# Substitutions in a nanobody against SdhE

The target is the FAD assembly factor SdhE from an Alphaproteobacteria bacterium. The site spans helices and neighbouring loops, with basic, aromatic and acidic side chains close together.

Target sequence: MNTAHSEDVESRRKRLRFRSHYRGMKEMDLLMGSFAVSHIDEFGHEQLDFYEALLDADDLDVWSWITGKPAPNDFDTPVLQMIRDFKFYEHNN

Starting nanobody: QVQLVESGGGLVQVGGSLRLSCVVSGSVSNLLFMGWYRQAPGKRREMVADINLLGDTFYAGSVKGRFTISRDNAKKTSYLQMNNVKPEDTGVYYCRLDGNRAYWGQGTQVTVSS

This is the structural model for those sequences.
């Protein structure tokens, strides 16, 4: 989904960063929250469109695409691949 | 069943004011963000305003200083106060709720006339 953008990019990053930490599924909170901390400041509006679409989707569906199932074409984007490749640790000892 | 019901749309004169309301009914896991998007004819849908459960507000640059979003958590309601409206504010305004996924209302028409 492409959204027209009069919101400045820093405001959009802040808003989507907040959404990343509060998914309501423990695995997604940790993964998406950590991913946002590491990557969202480098995203422009196009990448944020892809990312926001993932945040808008059902968390179980997104989790399945991250953990091995193919994603639908609309969600099979470079941002999804970045999340799949993201090295996060459940804890550091 | 989650339902979002918008109200308050209609015709408003340039420079005037209008207040939109969105009531959430049904069971939803949380009310993380409540917001408003709009779509004008021939244009893409755009974010207008968003407010998170902590009260932080976010606005499109085109409405900043003119529109104010607020929420009443006890009533599960968000409000969009539109002041000093311009012709470019014309469009269908959609209420949006972010919880475990996005939920959308059916939209309410706002038409700004000179």

Target Lys14, Arg15, Arg19 and Arg23 supply positive charge, target Phe18 and Tyr22 offer rings, and target Glu52 and Asp56 are acidic. Residues not marked as the target's belong to the binder, and numbering is sequential along each chain, not by an antibody scheme. All structures and effects on binding are computed estimates, not measurements.

Each trial alters the parent, the best design so far.

## Trial 1: Asp98Glu

Problem: A quick check on Asp98Glu: gain, loss or wash?

Solution: A predicted loss. In CDR3, Asp98 lies against target Arg19 and forms salt bridges with target Arg19 and Arg23. The longer glutamate keeps both bridges but loses the packing and approaches target Asp56, which may repel it.

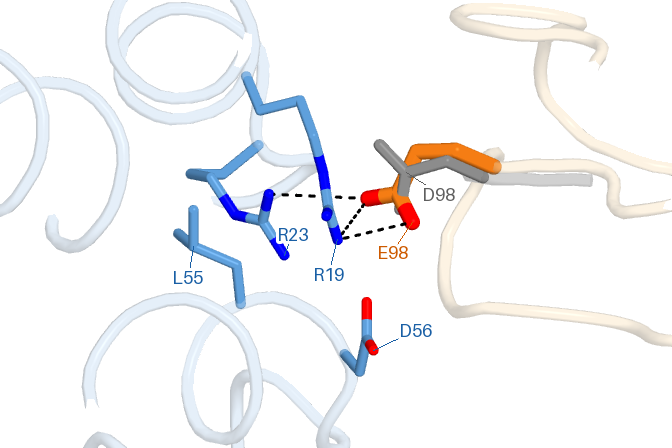
Asp98Glu, with the old side chain gray, the new one orange, and target Arg19, Arg23 and Asp56 blue. Each close-up shows one of several predicted models, with close polar atoms joined by dashes; the text goes by what most predictions agree on, which may be fewer bonds.

## Trial 2: Phe58Gln

Problem: Should we consider Phe58Gln a downgrade from the parent?

Solution: Yes, a large predicted downgrade. Phe58 in CDR2 rests against target Lys14 and Arg15, and the variant cannot be placed reliably. Polar glutamine probably replaces the ring poorly against their hydrocarbon stems.

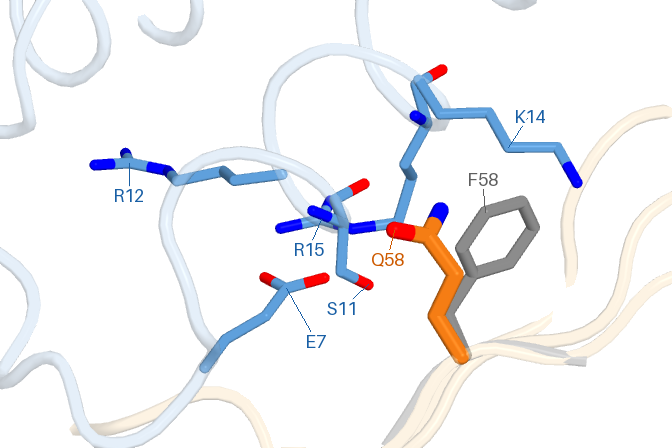
Phe58Gln overlaid on the parent's pose, near target Lys14 and Arg15.

## Trial 3: Phe58His/Asn100His

Problem: What does Phe58His/Asn100His do to target engagement?

Solution: Much weaker engagement is expected, with no dependable binding mode. A smaller, more polar ring replaces the one against target Lys14 and Arg15, while Asn100 in CDR3 only grazes the target in the parent. Position 58 is the likelier cause, but is not isolated.

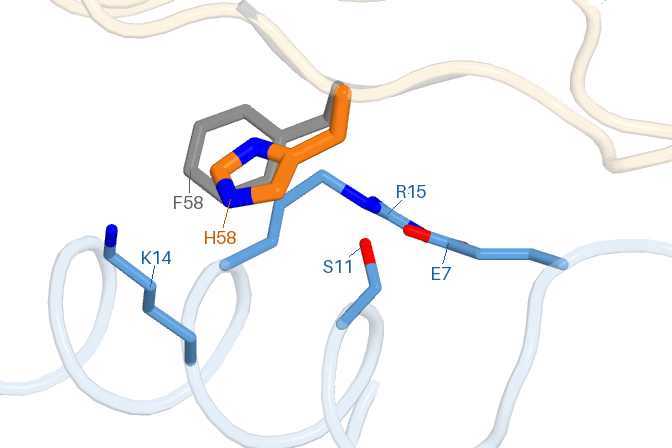
Phe58His overlaid on the parent's pose, near target Lys14 and Arg15.

## Trial 4: Asn52Asp/Asn100Asp

Problem: Is Asn52Asp/Asn100Asp an upgrade over the parent?

Solution: No, it is a steep predicted downgrade, and its placement is uncertain. Asn52 in CDR2 touches target Phe18, where a charge may be unwelcome. Asn100 skirts target Arg23 but also target Asp58 and Asp59, which could repel an acid. Either substitution may be responsible.

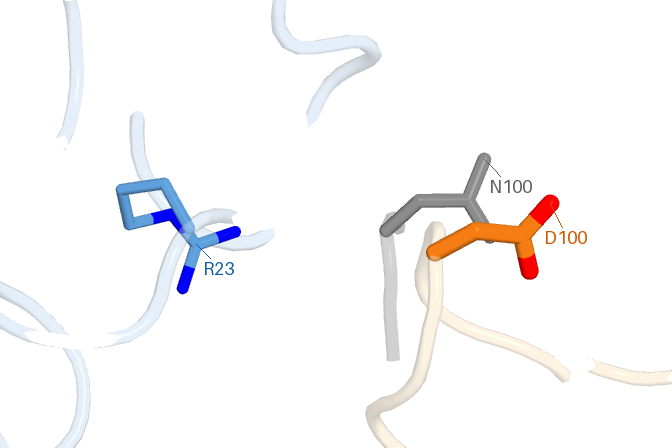
Asn100Asp overlaid on the parent's pose, near target Arg23.

## Trial 5: Phe33Met/Ala102Ile

Problem: Is Phe33Met/Ala102Ile a gain, a loss or a wash?

Solution: A predicted gain, and both substitutions carry forward. Met33 in CDR1 meets target Arg15, Phe18 and Arg19, as phenylalanine does. Ile102 in CDR3 stays against target Asp56 but loses the backbone hydrogen bond.

Elsewhere, the binder's own Asp56 gains packing and a salt bridge with target Lys14. Leu32 leaves target Phe18, Tyr37 loses its hydrogen bond to target Glu52, and Asp98 stops packing against target Arg19. Flexible methionine or bulkier isoleucine may improve the fit, but neither can be credited alone.

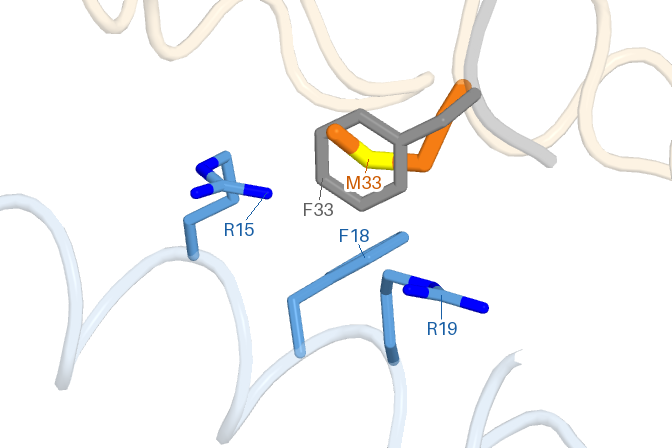
Phe33Met beside target Arg15, Phe18 and Arg19.

## Trial 6: Leu53Arg/Phe58Leu

Problem: Should Leu53Arg/Phe58Leu count as a downgrade?

Solution: Yes, a predicted downgrade. Position 53 in CDR2 stays marginal, while Leu58 keeps target Lys14 and Arg15 and adds target Phe18. The binder shifts, bringing Asp50 onto target Phe18 and Leu54 onto target Tyr22. These additions apparently fail to repay lost packing of Leu32, Met47 and Asp50 against target Tyr22, Glu7 and Arg15, respectively.

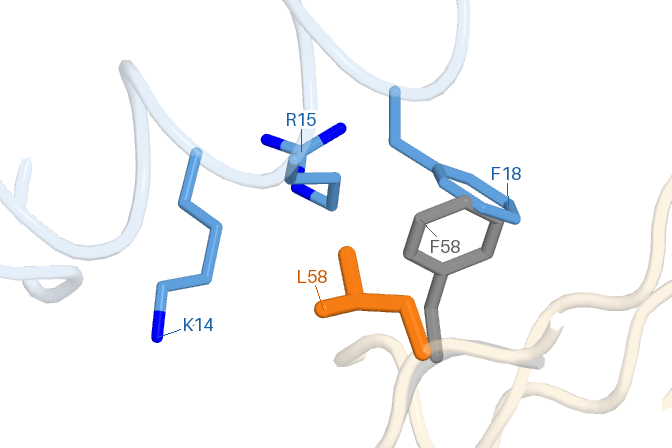
Phe58Leu near target Lys14, Arg15 and Phe18, with the parent overlaid on the new pose.

## Trial 7: Gly99Ser

Problem: What consequence does Gly99Ser have for engagement?

Solution: Stronger engagement is predicted, and Ser99 joins the parent. Neither residue at this CDR3 position holds a lasting target contact, so contacts do not explain the result. Serine might restrain the loop.

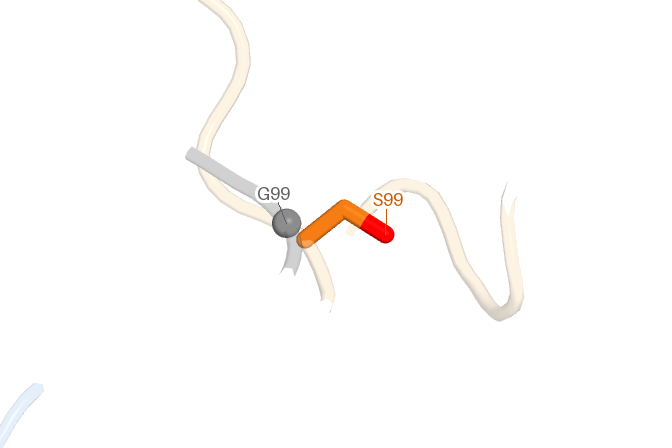
Gly99Ser, with no target residue near enough to draw.

## Trial 8: Asp50Trp

Problem: Does Asp50Trp improve on the parent?

Solution: No, modelled binding is far worse. Tryptophan at this CDR2 position touches target Lys14 and Arg15 and hydrogen-bonds to target Ser11, but gives up aspartate's salt bridge to target Arg15. The binder moves, and binder Asp56 loses its bridge to target Lys14. Extra bulk seems a poor trade for paired charges.

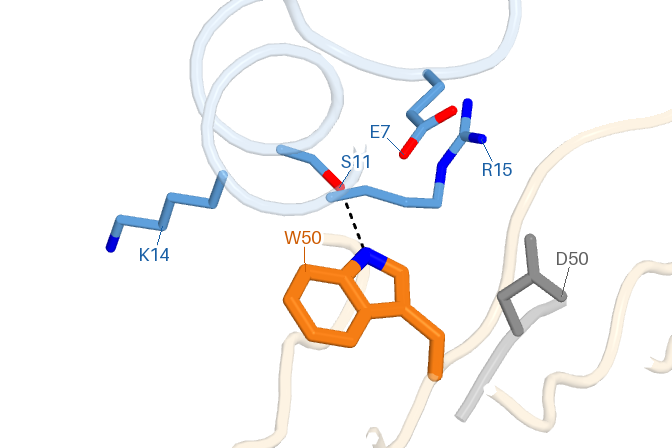
Asp50Trp beside target Ser11, Lys14 and Arg15.

## Trial 9: Leu32Gly

Problem: A quick check on Leu32Gly: gain, loss or wash?

Solution: A large predicted loss. Leu32 in CDR1 leans on target Tyr22, whereas glycine only brushes target Phe18, and Met33 also loses target Arg15. Removing the side chain probably sacrifices hydrophobic contact and loosens the loop.

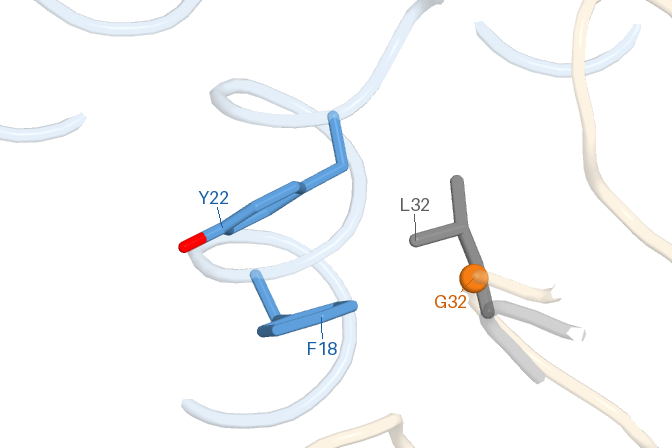
Leu32Gly beside target Phe18 and Tyr22.

## Trial 10: Arg96Met

Problem: Would we call Arg96Met a downgrade?

Solution: Yes, a severe one in the prediction. Arg96 in CDR3 forms a salt bridge with target Asp56, despite lying near the like charge of target Arg19. Methionine finds no stable partner, and the bridge from binder Asp56 to target Lys14 also disappears. Arginine's attraction appears to outweigh its repulsion.

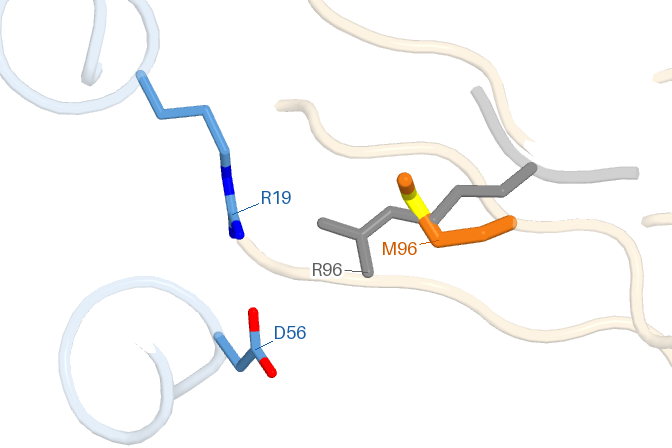
Arg96Met beside target Arg19 and Asp56.

## Trial 11: Tyr59Arg/Arg96Val

Problem: How does Tyr59Arg/Arg96Val affect engagement?

Solution: Far weaker engagement is expected, and no convincing pose emerges. Tyr59 in CDR2 hardly reaches target Glu7, while valine cannot reproduce the Arg96 bridge to target Asp56. That loss would fit the Arg96Met result, though Arg59 may contribute.

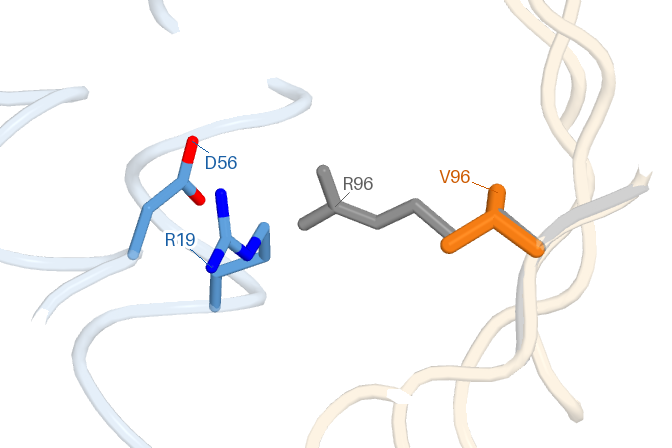
Arg96Val overlaid on the parent's pose, near target Arg19 and Asp56.

## Trial 12: Asp56Arg

Problem: Is Asp56Arg an upgrade?

Solution: No, it is a large predicted downgrade, with no reliable placement. Binder Asp56 in CDR2 pairs with target Lys14, so reversing its charge probably turns attraction into repulsion.

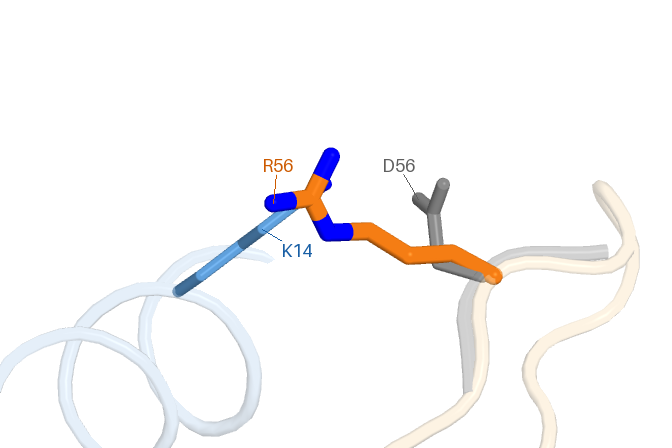
Asp56Arg overlaid on the parent's pose, near target Lys14.

## Trial 13: Asp56Ser

Problem: Is Asp56Ser a gain, a loss or a wash?

Solution: A large computed loss. Serine keeps neither the packing nor the salt bridge with target Lys14. Since a small neutral residue also fares badly, the negative charge itself appears to matter.

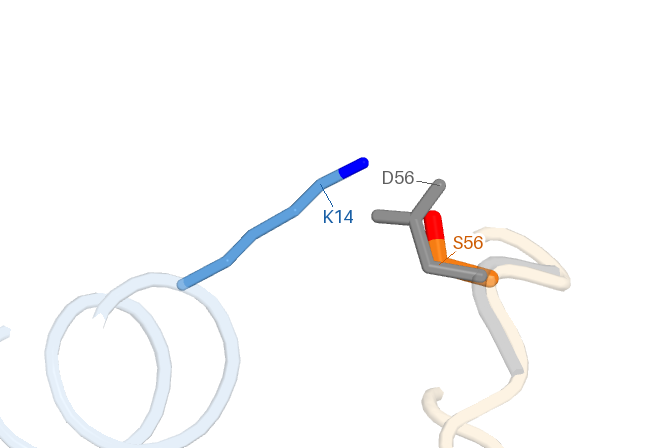
Asp56Ser beside target Lys14.

## Trial 14: Asn52Ile/Asp56Thr

Problem: Should we regard Asn52Ile/Asp56Thr as a downgrade?

Solution: Yes, predicted binding falls sharply, and the pose is unresolved. Threonine removes the charge facing target Lys14, and branched isoleucine replaces the asparagine against target Phe18. The missing charge could suffice, so the effect of Ile52 remains unknown.

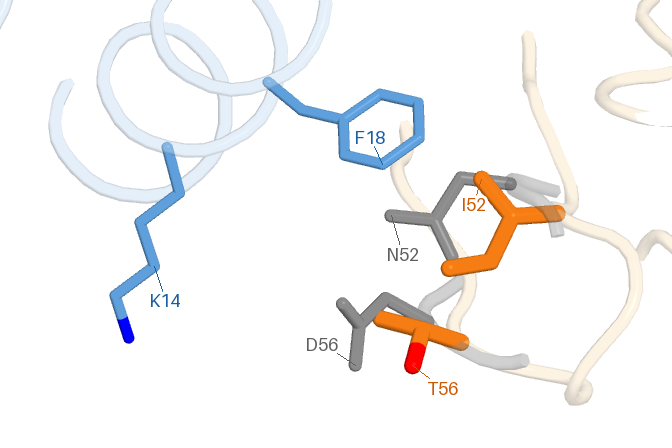
Asn52Ile/Asp56Thr with target Lys14 and Phe18.

## Trial 15: Phe58Tyr

Problem: What does Phe58Tyr mean for engagement?

Solution: Much weaker engagement is predicted. The ring still lies against target Lys14 and Arg15, and Leu32 regains target Phe18, but binder Asp56 loses its bridge to target Lys14. The added hydroxyl may disturb that neighbouring pair.

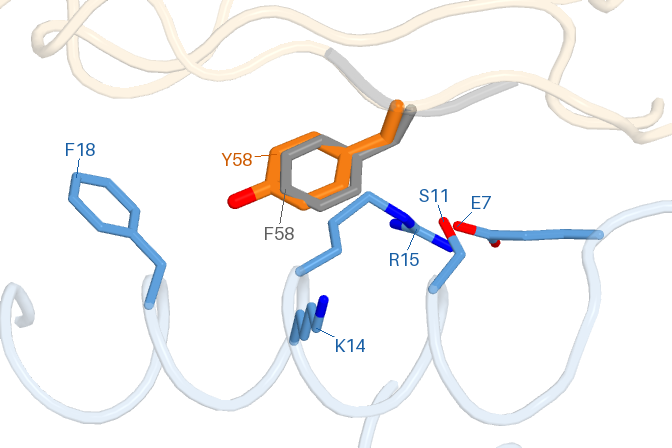
Phe58Tyr beside target Lys14, Arg15 and Phe18.

## Trial 16: Leu32Tyr

Problem: Is Leu32Tyr an upgrade over the parent?

Solution: Yes, a predicted upgrade, and it carries forward. Like leucine, Tyr32 sits against target Tyr22. The partner is unchanged, so the benefit may come from a broader aromatic surface meeting the target's ring.

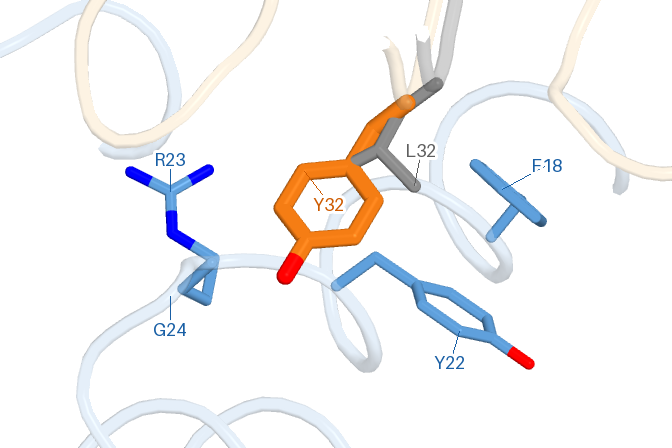
Leu32Tyr beside target Phe18, Tyr22 and Arg23.

## Trial 17: Leu53Met

Problem: A quick check on Leu53Met: gain, loss or wash?

Solution: A predicted wash, so the parent stays. Leucine only skims target Phe18, while methionine settles against target Phe18 and Tyr22. However, Met33 and Met47 both lose target Arg15, which may cancel the benefit.

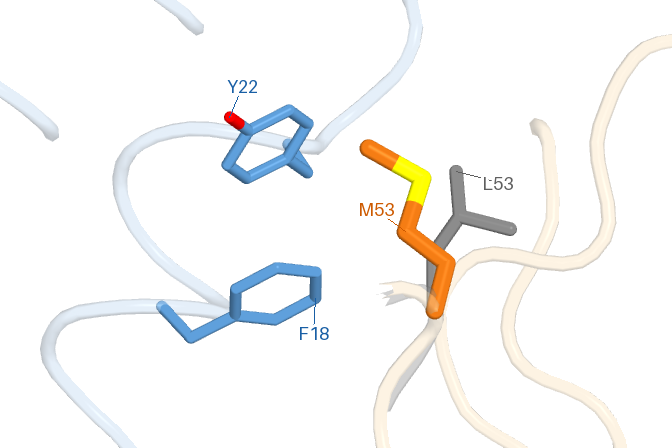
Leu53Met beside target Phe18 and Tyr22.

## Trial 18: Asn52Met/Phe58Val

Problem: Should Asn52Met/Phe58Val be considered a downgrade?

Solution: Yes, a large predicted one, without a trustworthy pose. Valine is probably too short to cover target Lys14 and Arg15 as phenylalanine does, and methionine may crowd target Phe18 where asparagine fits. Their effects cannot be separated.

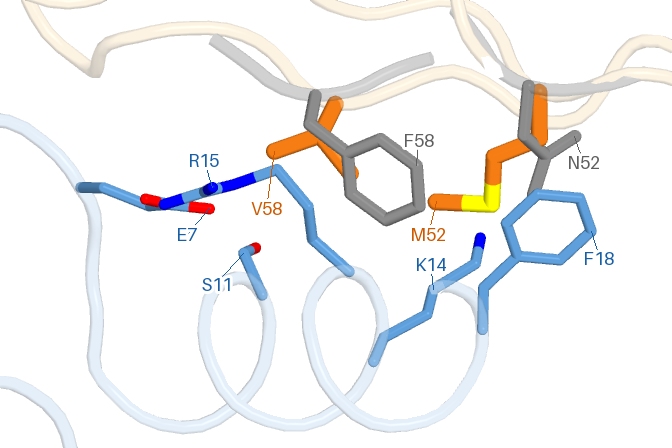
Asn52Met/Phe58Val overlaid on the parent's pose, near target Lys14, Arg15 and Phe18.

## Trial 19: Leu54Gln

Problem: What consequence does Leu54Gln have for engagement?

Solution: Essentially no change is expected, and the parent keeps leucine. Both side chains at this CDR2 position contact target Phe18, suggesting that the contact tolerates some polarity.

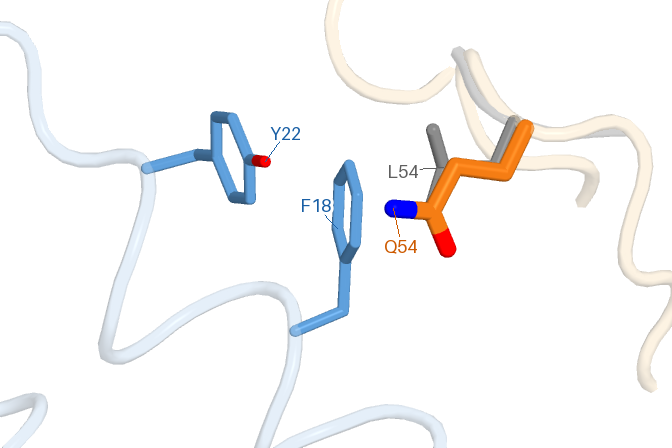
Leu54Gln beside target Phe18 and Tyr22.

## The resulting design

The best design carries Leu32Tyr/Phe33Met/Gly99Ser/Ala102Ile. Its predicted binding is far better than the starting nanobody's, and its interface is modelled with confidence.

Final sequence: QVQLVESGGGLVQVGGSLRLSCVVSGSVSNLYMMGWYRQAPGKRREMVADINLLGDTFYAGSVKGRFTISRDNAKKTSYLQMNNVKPEDTGVYYCRLDSNRIYWGQGTQVTVSS

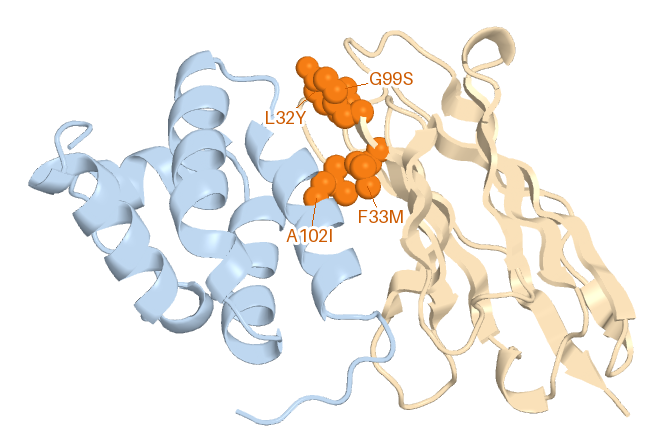
The final complex, with the target pale blue, the binder pale orange and the substituted side chains as orange spheres.

## What SdhE wants from a binder

The predictions favor complementary charges: acids at binder positions 50, 56 and 98 facing target Arg15, Lys14 and Arg19, respectively, and Arg96 facing target Asp56. At position 98, aspartate is preferred to glutamate.

For packing, they favor Phe58 against target Lys14 and Arg15, and Tyr32 against target Tyr22. Met33, against target Arg15 and Phe18, and Ile102, against target Asp56, are supported only as a pair. Ser99 helps without a steady contact, and positions 53 and 54 accept methionine and glutamine, respectively. Asn52 is retained beside target Phe18, though it is never varied alone.

The predictions argue against removing the charges at binder positions 50, 56 or 96, stripping the side chain from position 32, or replacing Phe58, even with tyrosine. They also suggest judging each new contact by what it displaces elsewhere in the interface.